# Side-chain recognition between a minibinder and lactoylglutathione lyase

The starting design was a 93-residue minibinder that laid its third and fourth helices across strands and adjoining loops of a lactoylglutathione lyase from Chloroflexota. Every structure and effect on binding described here was computed by a predictive model rather than measured.

Target sequence: MLKSLIATNIYVKDQNEALRFFTETLGFEIRADVTNGDFRWLSVGLKDQPDLQFGLLALKPGGPLTEEDVTALTKLVEGGKLGAGVWKTDDCRATYEHLKAKGVEFIIPPTDRPYGVTEAVFKDNSGNTFVLQSDK

Starting binder sequence: GPPIIRFEDLESDSDGDVDEANDTPAQARLRAILRRFFGDRPTINGMAALAVVFDYVDMSRQDAVAVMNFLRQEGDNVTINDVINFLRKLARQ

Computed backbone of the complex, before any changes:
């Protein structure tokens, strides 16, 4: 049976801007940054989840993606139509204030939900949406 | 067959792309293996190259993910030298 997720990818519009956002703003650490030709393998992860990495992939043709696929995917990312996960924090309101002070765009401010969490929604530089949650 | 090349032995200090004249012994060995499978074609299939690399190079799961993403991205447009250069740069980290 499946045991755990060890790697997944997030499409980004600009890998340098994404690297700054994930590391400097969100506190991720770099796991790999290797360039060969026009391909850059850039991955990040959280210190407390050492077995899980996130590839920050450029929105450009290659591998399974055609030019048409990239155009469609870029539009969905920019429009906030794709989620980049639900993320736990110890204090959603405190994390909100910290990230907002760093210039992070919040779509939904911290809101107490009937299903027992305080939740907010923010965007990265590419338009990917992140759901931020803590227990009420 | 069993892996015959240790991934850390593929490391070299050049920051840019290098050619065969700069091969370490491990890089030369991997290049010879890849040539046996693909000949002197100017480009090769990345997923086929991945299968060969995974058969002959012993690497961590994290490094294997990086190699898989690189070779999948390249499709039919990778050279043997691209494979060597990506692996040696990855091994430096």
């Amino acid at each position: 049976m499946l045991k755990s997720l060890i790697a997944t990818n997030i499409y980004v519009k600009d890998q340098n801007e994404a690297l700054r956002f994930f590391t400097e703003t969100l506190g991720f650490e770099i796991r790999a940054d290797v360039t060969n030709g026009d391909f850059r393998w850039l991955s990040v992860g959280l210190k407390d989840q050492p077995d899980l990495q996130f590839g920050l992939l450029a929105l450009k043709p290659g591998g399974p993606l055609t030019e048409e696929d990239v155009t469609a995917l870029t539009k969905l990312v920019e429009g906030g139509k794709l989620g980049a996960g639900v993320w736990k924090t110890d204090d959603c309101r405190a994390t909100y204030e910290h990230l907002k002070a760093k210039g992070v765009e919040f779509i939904i401010p911290p809101t107490d939900r009937p299903y027992g969490v305080t939740e907010a929604v923010f965007k990265d530089n590419s338009g990917n949406t992140f759901v931020l949650q803590s227990d009420k | 067959g069993p892996p015959i090349i240790r991934f850390e032995d593929l490391e070299s200090d050049s920051d840019g792309d290098v050619d065969e004249a700069n091969d370490t012994p491990a890089q030369a060995r991997l290049r010879a293996i890849l040539r046996r499978f693909f000949g002197d074609r100017p480009t090769i299939n990345g997923m086929a190259a991945l299968a060969v690399v995974f058969d002959y190079v012993d690497m961590s799961r994290q490094d294997a993910v990086a190699v898989m993403n690189f070779l999948r991205q390249e499709g039919d447009n990778v050279t043997i030298n691209d494979v060597i250069n990506f692996l040696r740069k990855l091994a430096r980290q």

The binder's V65, A66, N69 and F86 gathered around target W41, while its F70 and F86 met target N36 and F39. Helix 3 stretched from target I6 and Q53 to the loop at G63, and helix 4 and the tail followed the target strand from D33 to N36.

## 1. Q73Y

In helix 3, Q73 touched target F39 and G62 and shared a backbone-to-backbone hydrogen bond with G63. Tyrosine was expected to enhance affinity and was carried forward. It lay against target G63 and P64, suggesting that this loop offered a good seat for a flat ring.

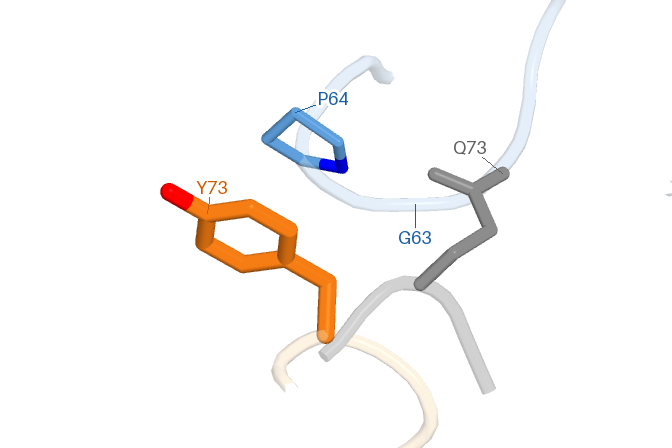
Q73Y beside target G63 and P64 (blue), with the old side chain (gray) overlaid on the pose of the new one (orange). These views use one predicted model apiece and draw its polar contacts as dashes; some don't hold up in repeat predictions, and the text doesn't count them.

## 2. K89N

K89, in helix 4, rested on target V34 and hydrogen-bonded to N36 and the backbone of T35. The asparagine variant ranked lower than the best design so far. N89 kept only the T35 bond, and the bonding to target N36 shifted to binder N85. Lysine's length probably let it engage more of the strand.

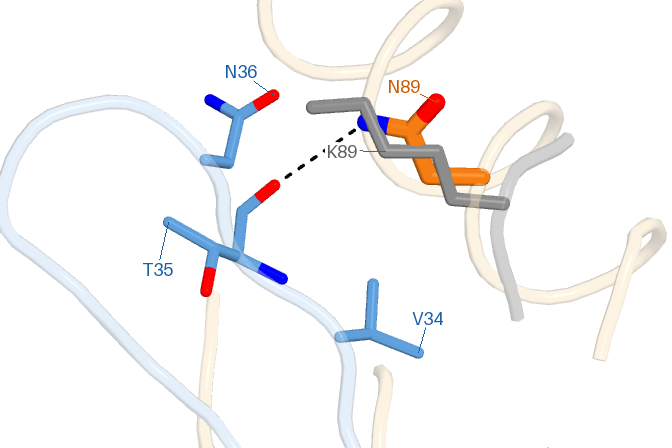
K89N beside target V34, T35 and N36.

## 3. D17E

The binder's loop residue D17 only grazed target N36. Glutamate scored about level with it and was not retained. The longer acid found no lasting partner, as might be expected at the rim of an interface.

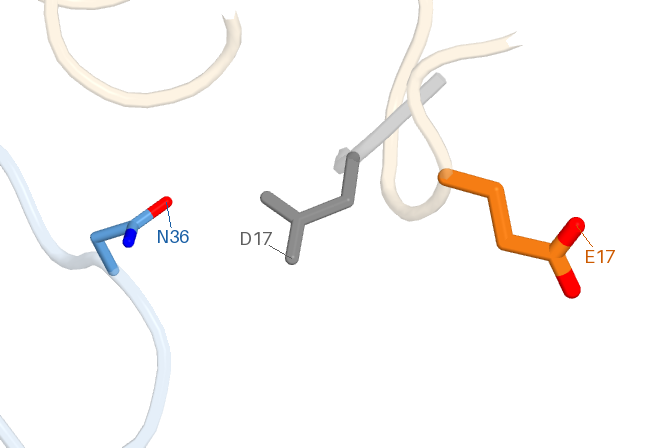
D17E near target N36.

## 4. A66M and N85Q

A66, in helix 3, sat against target W41, while N85, in helix 4, brushed target N36. The calculation strongly disfavored the pair of edits, and the binder could no longer be placed reliably. Methionine may have been too bulky beside W41, although neither edit was tried alone.

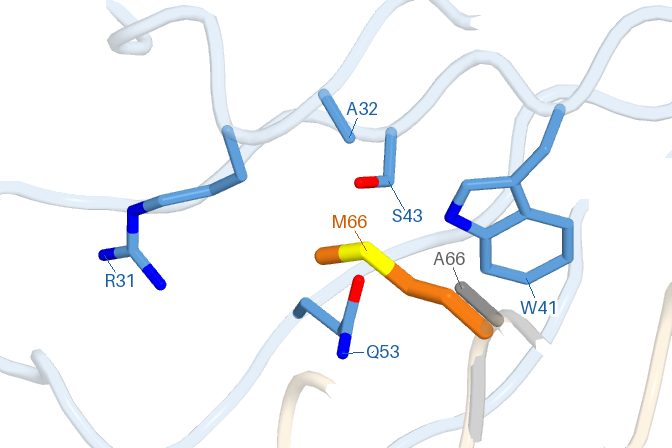
A66M among target R31, A32, W41, S43 and Q53.

## 5. Y73L

Leucine replaced the tyrosine that lay on target G63 and P64. This variant scored below the best design so far. L73 touched target F39, L57 and P64 and regained the backbone bond to G63, while binder D82 lost a bond to target N36. These contacts did not clearly explain the decline, though a ring may fit the loop better than a branched chain.

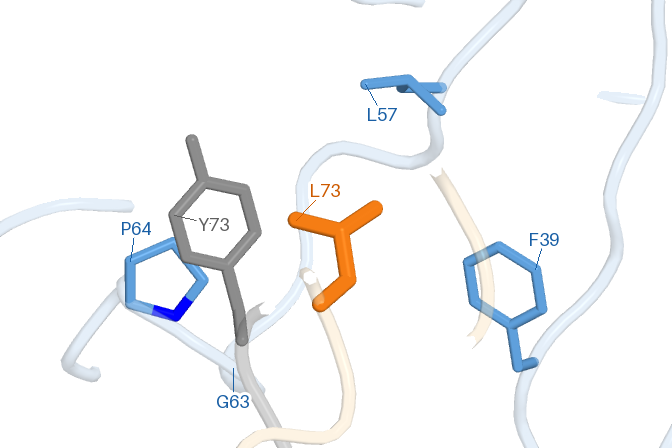
Y73L with target F39, L57, G63 and P64.

## 6. Q62E

Early in helix 3, Q62 hydrogen-bonded through its backbone to target Q53. By the model, the glutamate variant was far less likely to bind. E62 made only glancing contact with target R31 and Q53, and binder Y73 traded target P64 for D38 and F39. Glutamate resembles glutamine in shape, so the likely cause was its negative charge, near target D51, or the loss of the amide's hydrogen-bond donor.

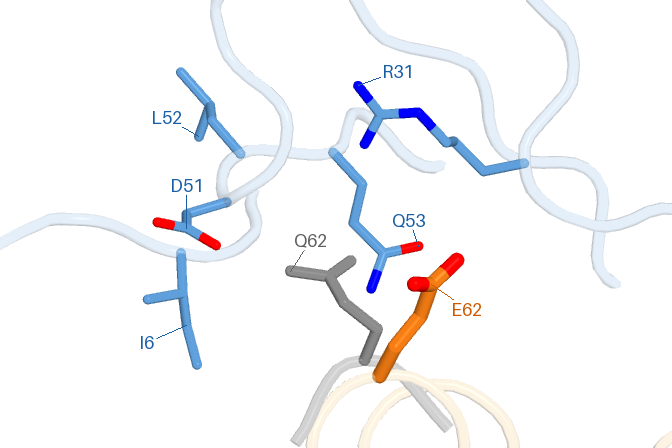
Q62E with target I6, R31, D51, L52 and Q53.

## 7. F86L

From helix 4, F86 contacted target V34, N36, F39 and W41, and its backbone bonded to N36. Leucine was expected to reduce affinity sharply, and no dependable binding arrangement emerged. Hydrophobicity alone seemed insufficient here, perhaps because leucine could not span these residues as a phenyl ring did.

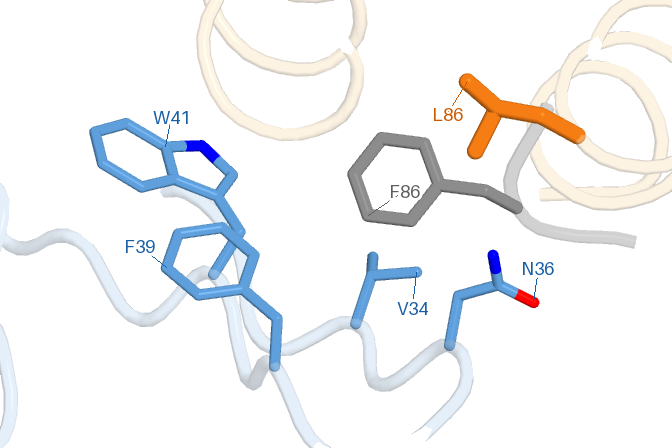
F86L among target V34, N36, F39 and W41.

## 8. F70M

F70, in helix 3, leaned on target N36 and F39. Methionine ranked lower. It touched the same residues, but binder F86 lost target F39, binder D82 lost its bond to target N36, and binder Y73 left target P64 for D38 and F39. The rigid ring may have helped organize its neighbours in a way that a flexible chain could not.

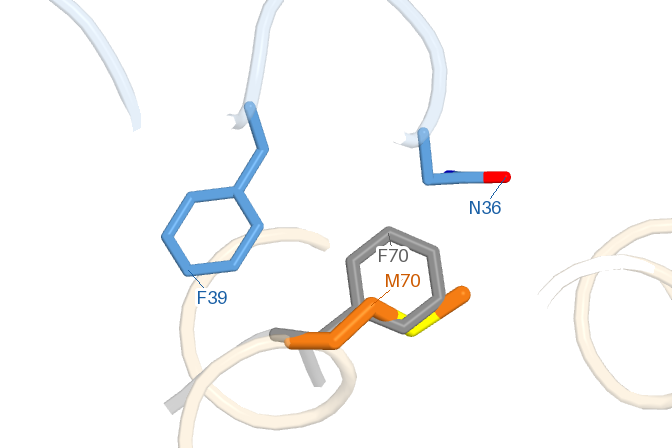
F70M against target N36 and F39.

## 9. F70R and Q93L

This variant altered both F70, the partner of target N36 and F39, and the terminal Q93, which touched target V34 and bonded to the D33 backbone. It scored far below the best design so far, and its placement was uncertain. A charge in the aromatic cluster was a plausible cause, but removing the amide at position 93 could also have contributed.

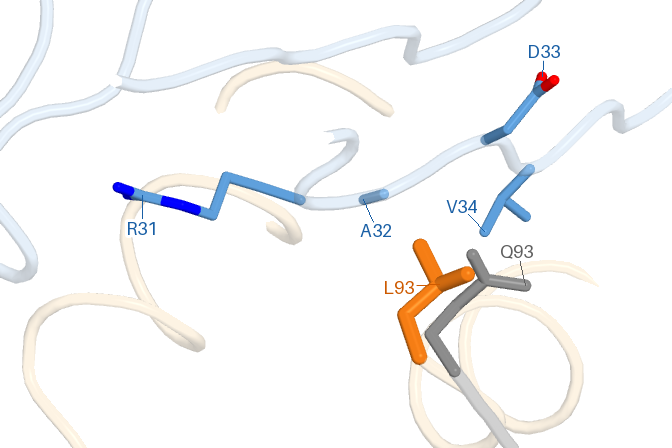
Q93L, overlaid on the earlier design's pose, with target R31, A32, D33 and V34.

## 10. F86H

Histidine took the place of phenylalanine amid target V34, N36, F39 and W41. The edit was heavily disfavored by the calculation, which settled on no trustworthy pose. Histidine is aromatic but smaller and more polar. Together with leucine, it suggested that this site needed both the size and the nonpolar face of phenylalanine.

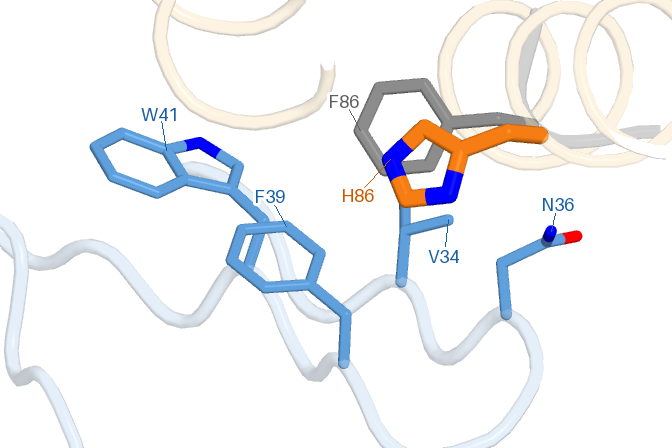
F86H, overlaid on the earlier design's pose, with target V34, N36, F39 and W41.

## 11. D17N

This edit removed the charge from D17, at the fringe of target N36. Predicted affinity was essentially unchanged, and aspartate stayed. N17 made the same faint contact, so neither charge nor length appeared to matter much at this loop position.

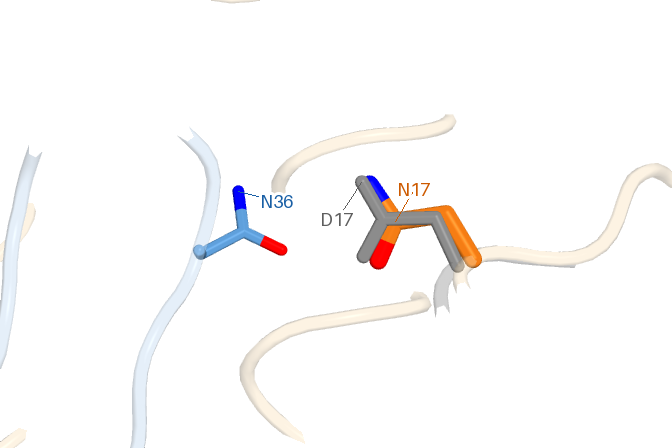
D17N near target N36.

## 12. A66G

Glycine removed the methyl group with which A66 met target W41. The variant ranked higher and became the best design so far. G66 scarcely reached W41, but binder V65 gained contact with target Q53. Glycine usually destabilizes a helix, yet here the extra room may have let helix 3 settle better against the strands. That reading also fits the poor showing of the variant containing A66M.

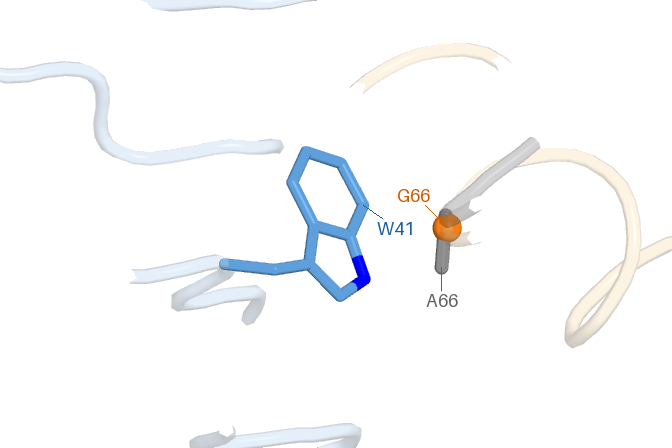
A66G beside target W41.

## 13. A64R and N69M

Within helix 3, A64 had no regular target partner, whereas N69 hydrogen-bonded to target N9 and touched W41. The calculation favored the variant, and both edits were kept. M69 gave up the N9 bond and nestled against target W41 and L57, while R64 remained out of steady contact. Binder Q62 also reached target D51, and binder F86 lost its backbone bond to target N36. A nonpolar chain plausibly suited this greasy patch better than an amide, but the two edits were never separated.

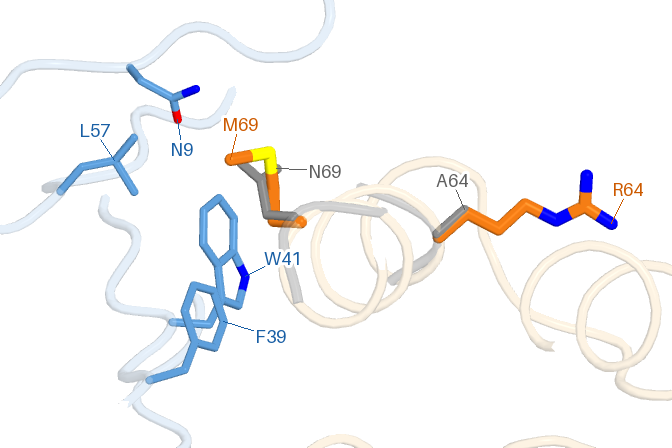
N69M and A64R with target N9, F39, W41 and L57.

## 14. M68K

Although it lay in helix 3, M68 made no persistent contact with the target. The lysine variant ranked about equally and was set aside. K68 likewise found no partner, which probably explained why a charge was tolerated.

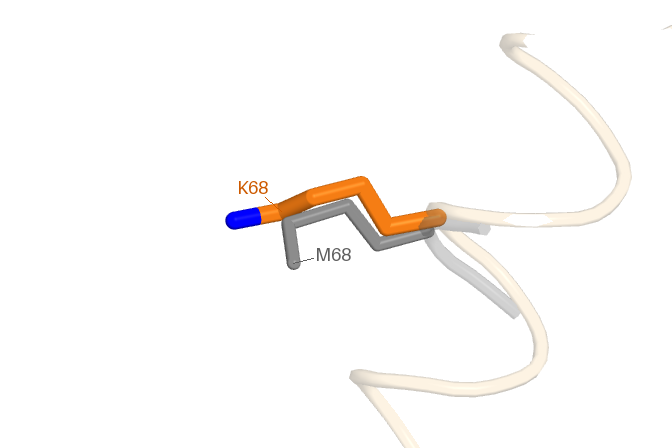
M68K, with no target residue near enough to show.

## 15. R88A

R88, in helix 4, also stood clear of the target. By the model, the alanine variant was about as likely to bind, and it was not adopted. A88 stayed clear too. Target N36 lost contacts with binder F86 and K89 but gained a bond to binder N85, a possible compensation.

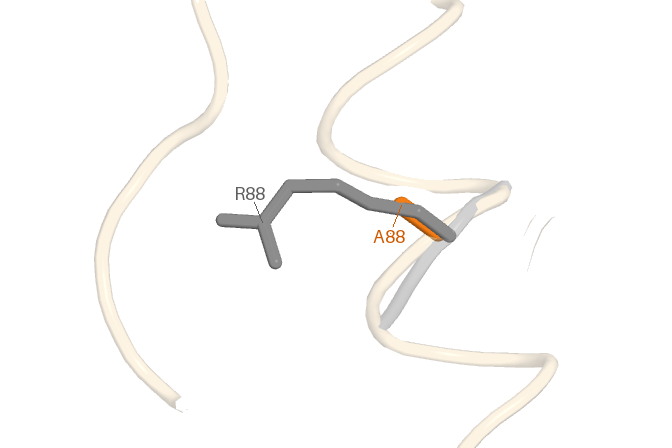
R88A, with no target residue within drawing range.

## 16. M59L

M59 occupied a binder loop without steadily engaging the target. Leucine scored on a par with it and was not kept. L59 was equally uninvolved. Binder F86 regained its backbone bond to target N36 and binder V65 lost target Q53, with no evident net effect.

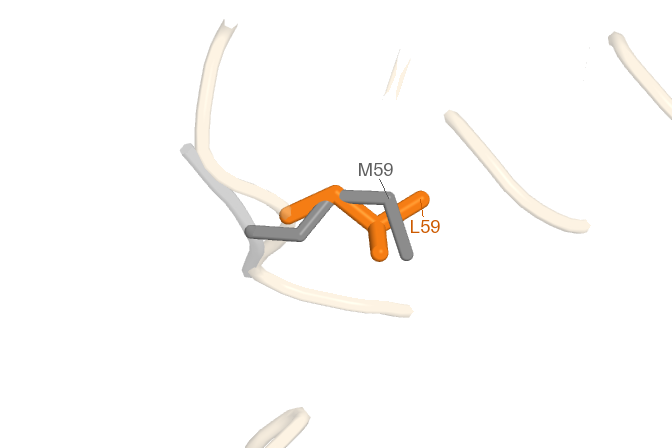
M59L, with no target residue close enough to appear.

## What the target wants from a binder

The best design overall was variant 13, which carried A64R, A66G, N69M and Q73Y. It ranked far higher than the start, and its interface was predicted with confidence.

Final binder sequence: GPPIIRFEDLESDSDGDVDEANDTPAQARLRAILRRFFGDRPTINGMAALAVVFDYVDMSRQDRVGVMMFLRYEGDNVTINDVINFLRKLARQ

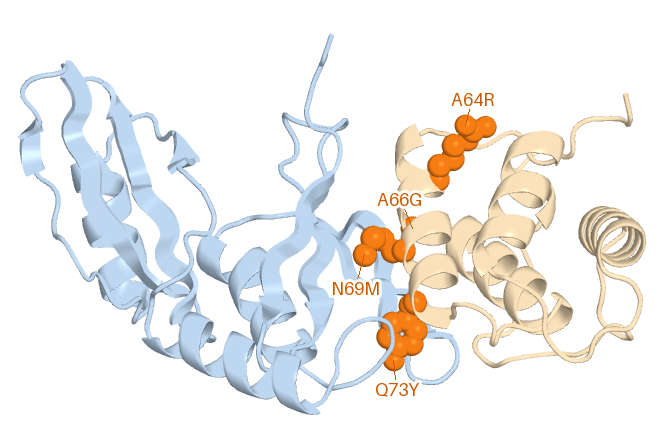
The final complex, with the target pale blue, the binder pale orange and the side chains that differ from the start as orange spheres.

The predictions favored a nonpolar core over target V34, F39, W41 and L57, with phenylalanine at binder positions 86 and 70, glycine at 66 and methionine at 69, the last assessed only alongside R64. Tyrosine was preferred at 73, where it finally lay against target D38, F39, G62 and G63 and hydrogen-bonded to D38.

Around this core, the calculation preferred neutral glutamine at binder position 62, bonded to target Q53 and the backbones of I6 and D51, and a long lysine at 89, bonded to target T35 and N36. Binder R61, V65, L90 and Q93 also made contacts but were never varied alone, while positions 17, 59, 68 and 88 tolerated the edits tried.

The predictions argued most strongly against a smaller or more polar residue at 86 and an acid at 62. Bulk at 66 and charge at 70 also looked unfavorable, though that evidence came only from paired edits.